Designing a nanobody against cyanobacterial HypA

The site on the hydrogenase maturation factor HypA poses a mixed chemical problem. Hydrophobic side chains from helices and a strand lie beside acidic and basic residues, so a binder has to cover nonpolar surface without burying polar groups that lack a partner. No experimental measurements support what follows: the structures and the outcomes are all predictions.

Target sequence: MHETDMTKALIMTVRDWYDSQPEKLKIEKIHLMVGEFTCVEPVSLQFAFEVQTANTFLAGVELAIKNIPLIAYCHCCQKDYQPQIGQQYSCPTCRSPMEDIRSGRELKIDHIEYSLVS

Starting nanobody: QVQLVESGGGSVQAGGSLRLSCAASGSTALVNIYGWFRQAPGKEREGVAALSRIAGSTYYANSVKGRFTVSLDNAKNTVYLQMNSLKPEDTALYYCAASFLLLFGGAYERDMDYWGQGTQVTVSA

Computed backbone of the complex, before any changes:
């Protein structure tokens, strides 16, 4: 479900972008940023994308995924830290629980590689 | 390379209404999330409302639910914030923001990729 919703949003966004282009083009590769805290398995997302695009204008397009680390901010210590599951995601200095996630929830298109069709 | 220009700010008495506009230009086709934020004097900037262009879903801060409505005119690339039943506490500089996020769970400043310069809203008692 999670990957299916993400793939649908991705395809719809790329469709809008494609339709907005002044010239006809062929999409080669989509570069996607995925945050660590989305709990998205990159291989599962790539398979969902391949299945959902098989009979579309995106058939055969490579989906390249860049992982973005989970970073939180501790208000008590006024510092960023990288939460660890073995530490229950708590601040390593004061043991405050994770409350303020600063990165790691991203799901964004970074850029699209394409060539012009003439 | 998205440019955002807010308008529609001004002064109004408590109980009144204002409609803010945010004209988006440039490479807007990859923008999925539009957000409204505000910053009152001496306070941190806070998320007020957000809208997903593709999914049509919306988010509202608890302090504005039922009073504010965010909407999008895709043909004009313009995002609106209808503010009704205004209170003095709504006095702030209001910012439009845009994000490439495909999905969202709220209006978070760190998620936004582009920002406008802001438009002042002043609500007098």
């Amino acid at each position: 479900m999670h990957e299916t919703d993400m793939t649908k949003a991705l395809i719809m966004t790329v469709r809008d972008w494609y339709d907005s282009q002044p010239e006809k083009l062929k999409i080669e590769k989509i570069h996607l940023m995925v945050g660590e805290f989305t709990c998205v398995e990159p291989v599962s997302l790539q398979f969902a994308f391949e299945v959902q695009t098989a009979n579309t204008f995106l058939a055969g397009v490579e989906l390249a995924i860049k992982n973005i680390p989970l970073i939180a901010y501790c208000h008590c210590c006024q510092k960023d830290y990288q939460p660890q599951i073995g530490q229950q995601y708590s601040c390593p200095t004061c043991r405050s629980p994770m409350e303020d996630i600063r990165s790691g929830r991203e799901l964004k298109i970074d850029h699209i590689e394409y060539s012009l069709v003439s | 390379q998205v440019q955002l220009v807010e308008s529609g700010g001004g002064s109004v008495q408590a109980g009144g209404s204002l409609r803010l506009s945010c004209a988006a230009s440039g490479s807007t086709a990859l923008v999925n999330i539009y957000g409204w934020f505000r910053q009152a004097p001496g306070k941190e900037r806070e998320g007020v409302a957000a809208l997903s262009r593709i999914a049509g879903s919306t988010y509202y801060a608890n302090s504005v639910k039922g009073r504010f409505t965010v909407s999008l005119d895709n043909a004009k690339n313009t995002v609106y914030l209808q503010m009704n039943s205004l209170k003095p506490e709504d006095t702030a500089l209001y910012y439009c923001a845009a994000s490439f996020l495909l999905l969202f769970g709220g209006a978070y400043e760190r998620d936004m990729d582009y920002w406008g310069q802001g438009t002042q809203v002043t609500v007098s008692a």

Residues are numbered sequentially along each chain, without an antibody numbering scheme. Every replacement is in the binder, and each trial is compared with the parent sequence, the best design up to that point.

At the start, the binder's CDR1 lies against target Thr13 and Trp17, while Arg53 in CDR2 forms a salt bridge with target Asp16. CDR3 sets Leu101, Leu102 and Leu103 along the target strand around Leu107, and its Asp113 pairs with target Lys108.

Trial 1 makes Leu101Pro in CDR3, and the design ranks worse. The leucine rests against target Glu106, Leu107 and Lys108, whereas the proline variant cannot be placed reliably. Proline restricts the backbone and may disturb the neighbouring hydrogen bond between the main chains of binder Leu102 and target Leu107.

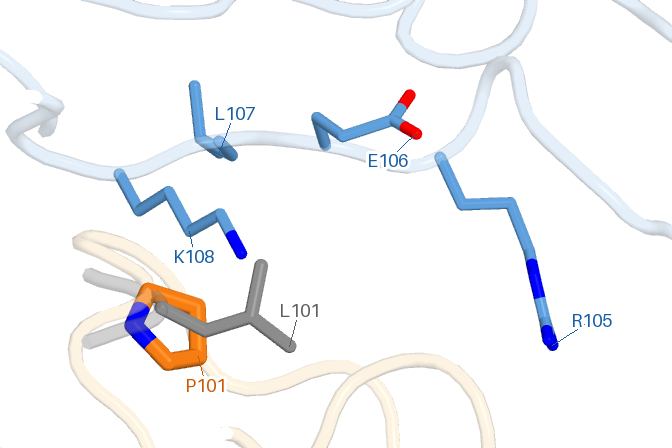
Leu101Pro beside target Arg105, Glu106, Leu107 and Lys108, with the old side chain gray, the new one orange and target residues blue. Here and below, any dashes link polar atoms that lie close in one sampled model; the text counts only contacts that most of the models share.

With Asn32Leu in CDR1, trial 2 sees computed binding go down. The asparagine touches target Thr13 and hydrogen-bonds to it, and the variant has no dependable pose. Leucine is similar in size but has no polar group, so losing that bond is a plausible cause.

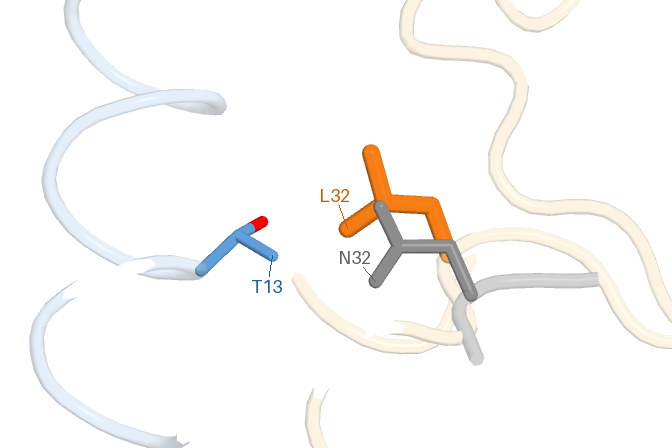
Asn32Leu beside target Thr13.

Trial 3 introduces Leu103Thr in CDR3, and predicted affinity increases. Leucine sits against target Met6 and Leu107, which the shorter threonine only grazes. The contacts do not explain this gain. Thr103 enters the parent sequence.

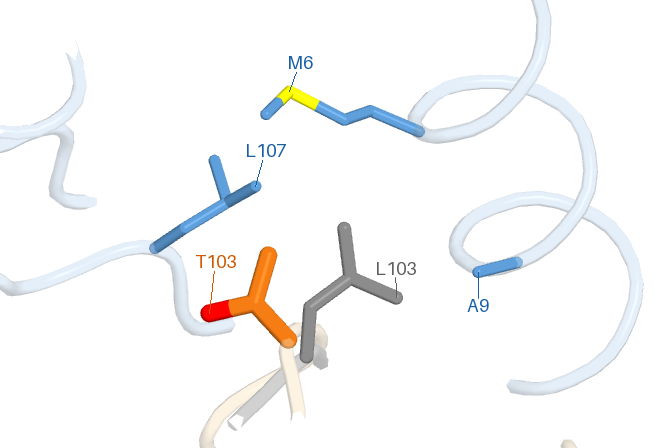
Leu103Thr near target Met6, Ala9 and Leu107.

Ala29Leu, the CDR1 replacement in trial 4, ranks far worse. Alanine's methyl group lies against target Trp17, and with leucine the arrangement of the complex becomes uncertain. There may be too little room for a longer side chain.

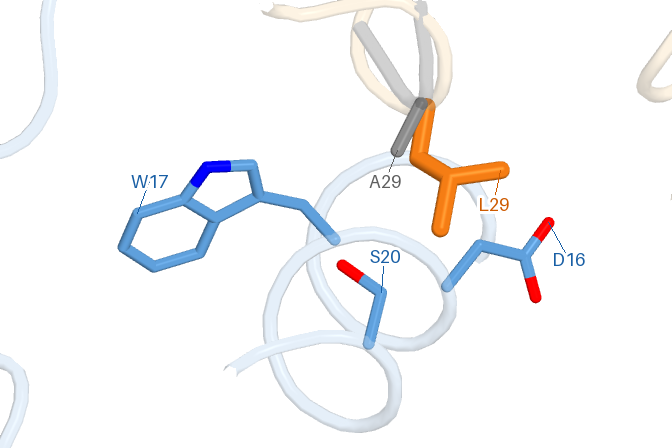
Ala29Leu near target Asp16, Trp17 and Ser20.

Trial 5 reverses a CDR3 charge with Arg110Asp, and computed binding is essentially unchanged. The arginine hydrogen-bonds to the backbone of target Ile101 and leans on target Arg102, but lies near the positive target Arg105. Aspartate gives up these contacts and approaches the negative target Asp100, while binder Thr103 picks up target Met1. One repulsion seems to be exchanged for another, and Arg110 stays.

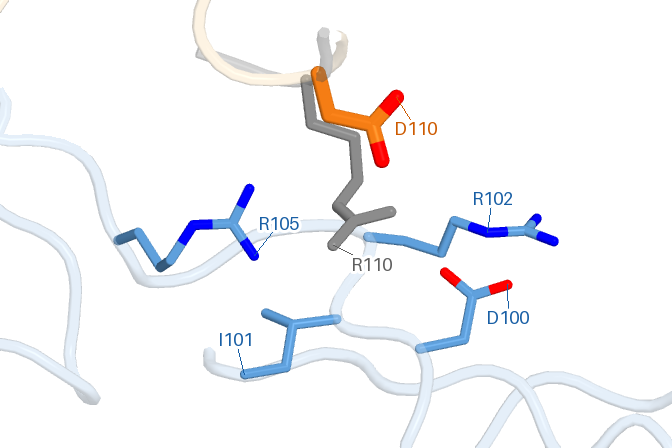
Arg110Asp near target Asp100, Ile101, Arg102 and Arg105.

In trial 6, Leu101Asn brings a large increase in predicted affinity. Asparagine keeps leucine's contact with target Glu106 and Lys108 and adds hydrogen bonds to the backbone of target Arg105 and Leu107. The amide probably satisfies main-chain groups that leucine could only cover. Elsewhere, binder Ala29 reaches target Asp16, and binder Tyr108 settles against target Arg105, which is no longer close to binder Arg110. Asn101 is carried forward.

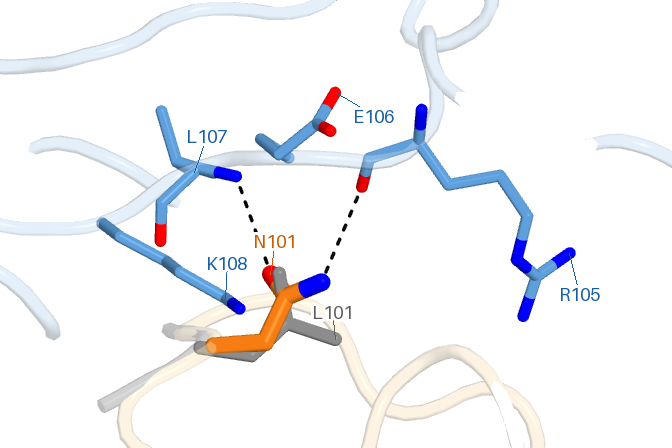
Leu101Asn beside target Arg105, Glu106, Leu107 and Lys108.

Trial 7 combines Arg53Tyr in CDR2 with Ser99Asp and Asp111Gln in CDR3, and the modelled interface deteriorates sharply. In the parent sequence, Arg53 and Asp111 form salt bridges with target Asp16 and Arg105 respectively, while Ser99 just brushes target Lys108. The variant has no trustworthy pose. Removing the charges behind those bridges is a likely cause, but the blame cannot be divided among the replacements.

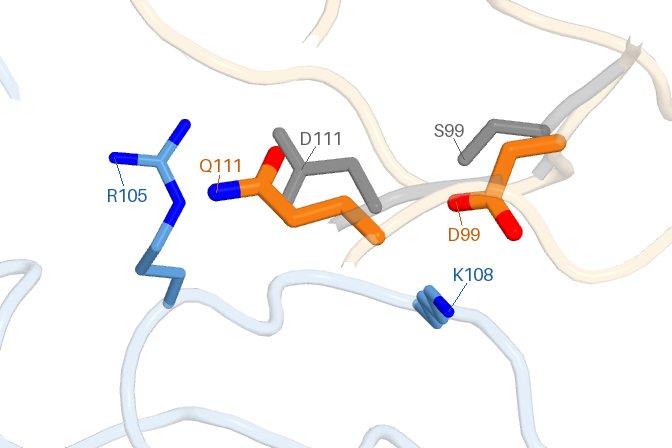
Asp111Gln and Ser99Asp near target Arg105 and Lys108, with the variant laid onto the parent sequence's pose.

Trial 8 shortens a CDR3 side chain with Leu102Val, and computed binding drops steeply. Valine keeps the main-chain hydrogen bond to target Leu107 and still meets target Leu10 and Leu107, but trades target Thr13 for Ala9. Binder Ala29 also loses target Asp16. These shifts look small for such a loss; perhaps valine, branching next to the backbone, fills the hydrophobic patch less well.

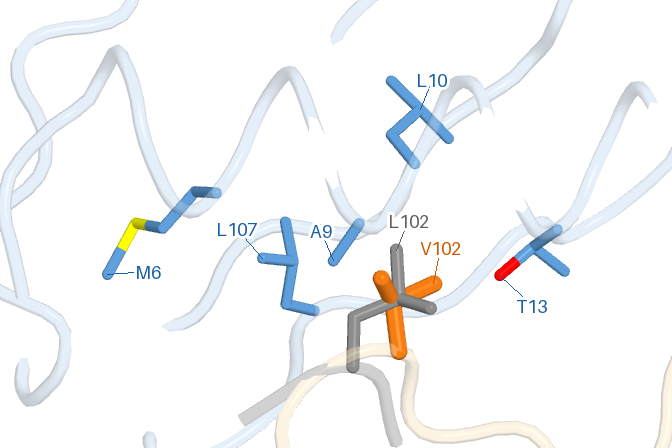
Leu102Val among target Met6, Ala9, Leu10, Thr13 and Leu107.

Ala29Thr, Leu30Phe and Thr103Leu come together in trial 9, and the design ranks better. In CDR1, Thr29 keeps target Asp16 but leaves Trp17, while Phe30 retains target Trp17 and extends to Ile109 and Ile112. In CDR3, the restored Leu103 reaches target Met1, Met6 and Thr38 as well as the Leu107 that threonine touched, and binder Leu102 gains target Ala9. Broader hydrophobic coverage may account for the gain, but no replacement can be credited alone, especially as threonine was preferred at position 103 in trial 3. All three join the parent sequence.

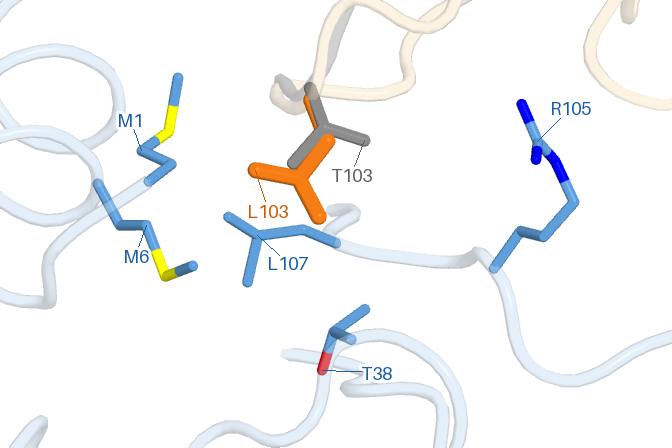
Thr103Leu among target Met1, Met6, Thr38, Arg105 and Leu107.

Trial 10 tests Asn101Asp, and predicted affinity decreases. Aspartate keeps the hydrogen bond to the backbone of target Leu107 but loses the one to Arg105. It has nearly the shape of asparagine, yet its side chain cannot donate a hydrogen bond, and its charge may be unwelcome beside target Glu106.

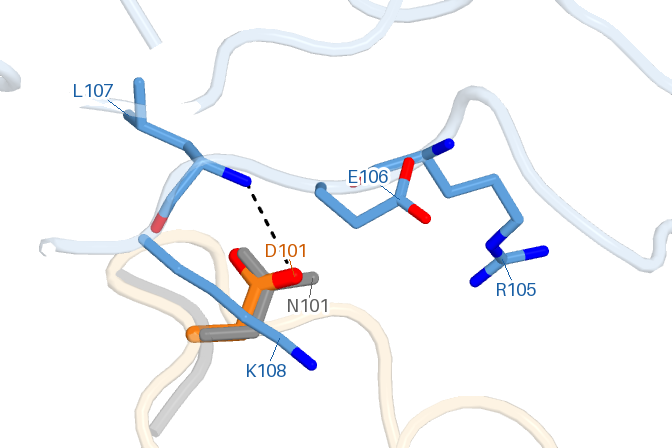
Asn101Asp beside target Arg105, Glu106, Leu107 and Lys108.

Computed binding goes down with Arg110Trp in trial 11. In the current parent sequence, the arginine forms a salt bridge with target Asp100 and lies against the like-charged target Arg102. Tryptophan instead rests on target Ile101 and Arg105. Binder Tyr108 loses its hydrogen bond to the backbone of target Ile101, and binder Asp111 its salt bridge with target Arg105, suggesting that the bulky ring displaces useful neighbours.

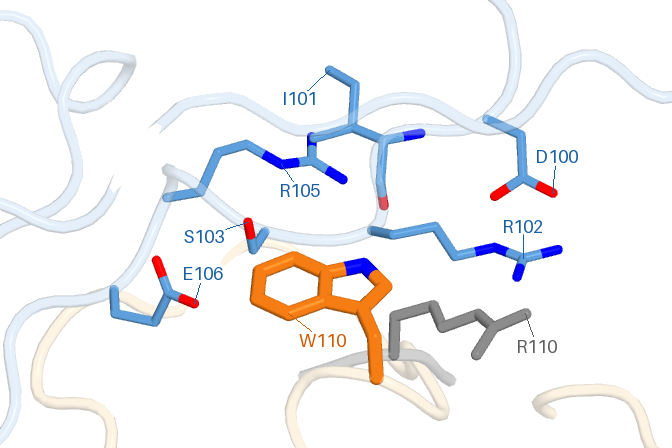
Arg110Trp along the target loop from Asp100 to Glu106.

Trial 12 makes Asn101Ser, which ranks far worse. Serine loses asparagine's backbone hydrogen bonds and only skims target Leu107 and Lys108. Binder Tyr108 also lets go of target Ile101 and Arg105, and binder Thr29 of target Asp16. Polarity alone seems insufficient here, since the side chain also needs reach.

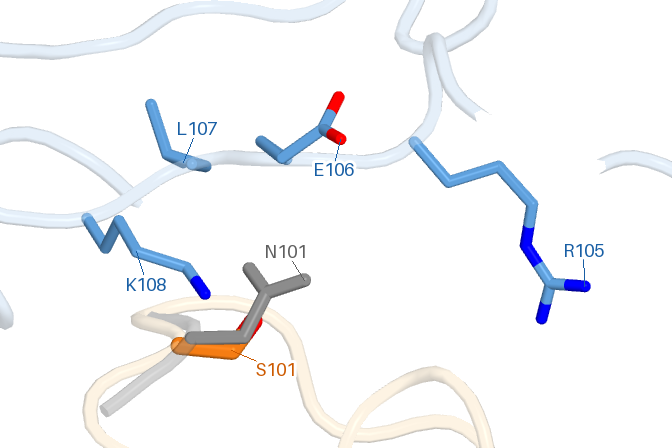
Asn101Ser beside target Arg105, Glu106, Leu107 and Lys108.

Leu102Arg, Leu103Gln and Arg110His make up trial 13, and predicted affinity falls markedly. The leucines had covered the target patch around Met6, Leu10 and Leu107, and Arg110 had paired with target Asp100; the variant cannot be positioned with any certainty. Charged and polar groups probably suit that nonpolar patch poorly, though this trial does not separate their effects.

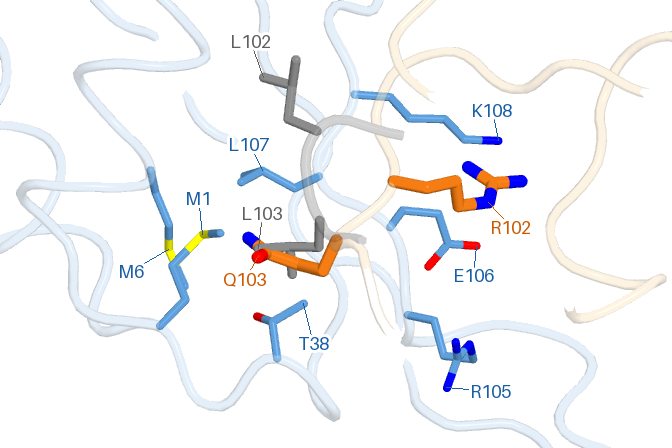
Leu102Arg and Leu103Gln near target Met1, Met6, Thr38 and Leu107, with the variant laid onto the parent sequence's pose.

In trial 14, Asp111Leu makes the modelled interface deteriorate greatly. Leucine still touches target Arg105 but cannot form aspartate's salt bridge with it. This isolated replacement points to the importance of that charge pair, whose loss may also have contributed in trials 7 and 11.

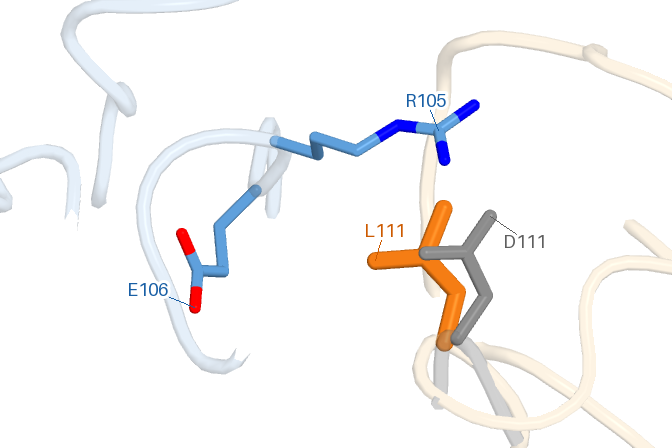
Asp111Leu near target Arg105 and Glu106.

Trial 15 takes Arg110His alone, and the design ranks about level with the parent sequence. Histidine gives up the salt bridge with target Asp100, but stays against target Arg102 and replaces the repulsion there with a hydrogen bond. These effects may cancel, which makes the leucine replacements the likelier culprits in trial 13. Arg110 is retained.

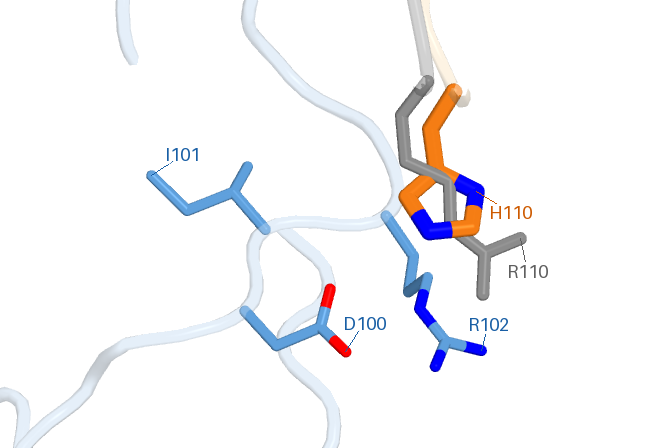
Arg110His near target Asp100, Ile101 and Arg102.

The best design overall is the one from trial 9. It differs from the start by Ala29Thr, Leu30Phe and Leu101Asn, ranks far better, and has a confidently predicted interface.

Final nanobody: QVQLVESGGGSVQAGGSLRLSCAASGSTTFVNIYGWFRQAPGKEREGVAALSRIAGSTYYANSVKGRFTVSLDNAKNTVYLQMNSLKPEDTALYYCAASFNLLFGGAYERDMDYWGQGTQVTVSA

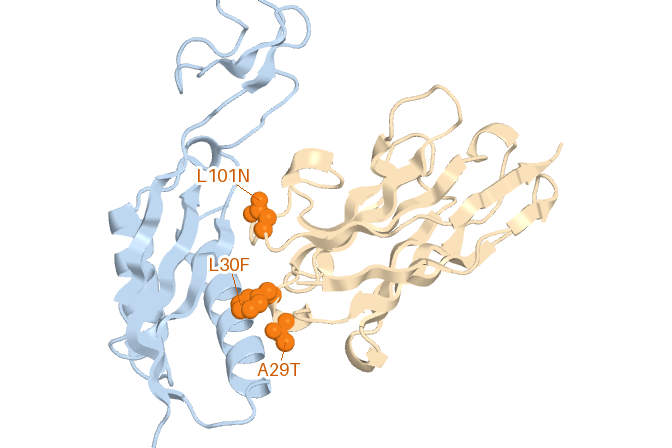
The whole final complex, with the target pale blue, the binder pale orange and the side chains that differ from the start as orange spheres.

For this target, the predictions favor a CDR3 that combines backbone hydrogen bonding, hydrophobic packing and charge pairing. Binder position 101 does best with asparagine, a neutral amide long enough to reach the main chain of target Arg105 and Leu107; leucine, proline, aspartate and serine all fare worse. Position 102 favors leucine over valine against target Ala9, Leu10 and Leu107, and position 111 favors aspartate opposite target Arg105. Position 103 is less settled, with leucine and threonine each appearing in an improved design. Position 110 tolerates arginine, histidine or aspartate, but tryptophan is best avoided.

Outside CDR3, the predictions favor a compact side chain at binder position 29 and disfavor leucine there or in place of Asn32. Phe30 spans target Trp17, Ile109 and Ile112 in the best design, although its benefit is never isolated. The salt bridges from binder Arg53 to target Asp16 and from binder Asp113 to target Lys108 are present in both the starting and final models and are sensible to keep, though neither is tested alone.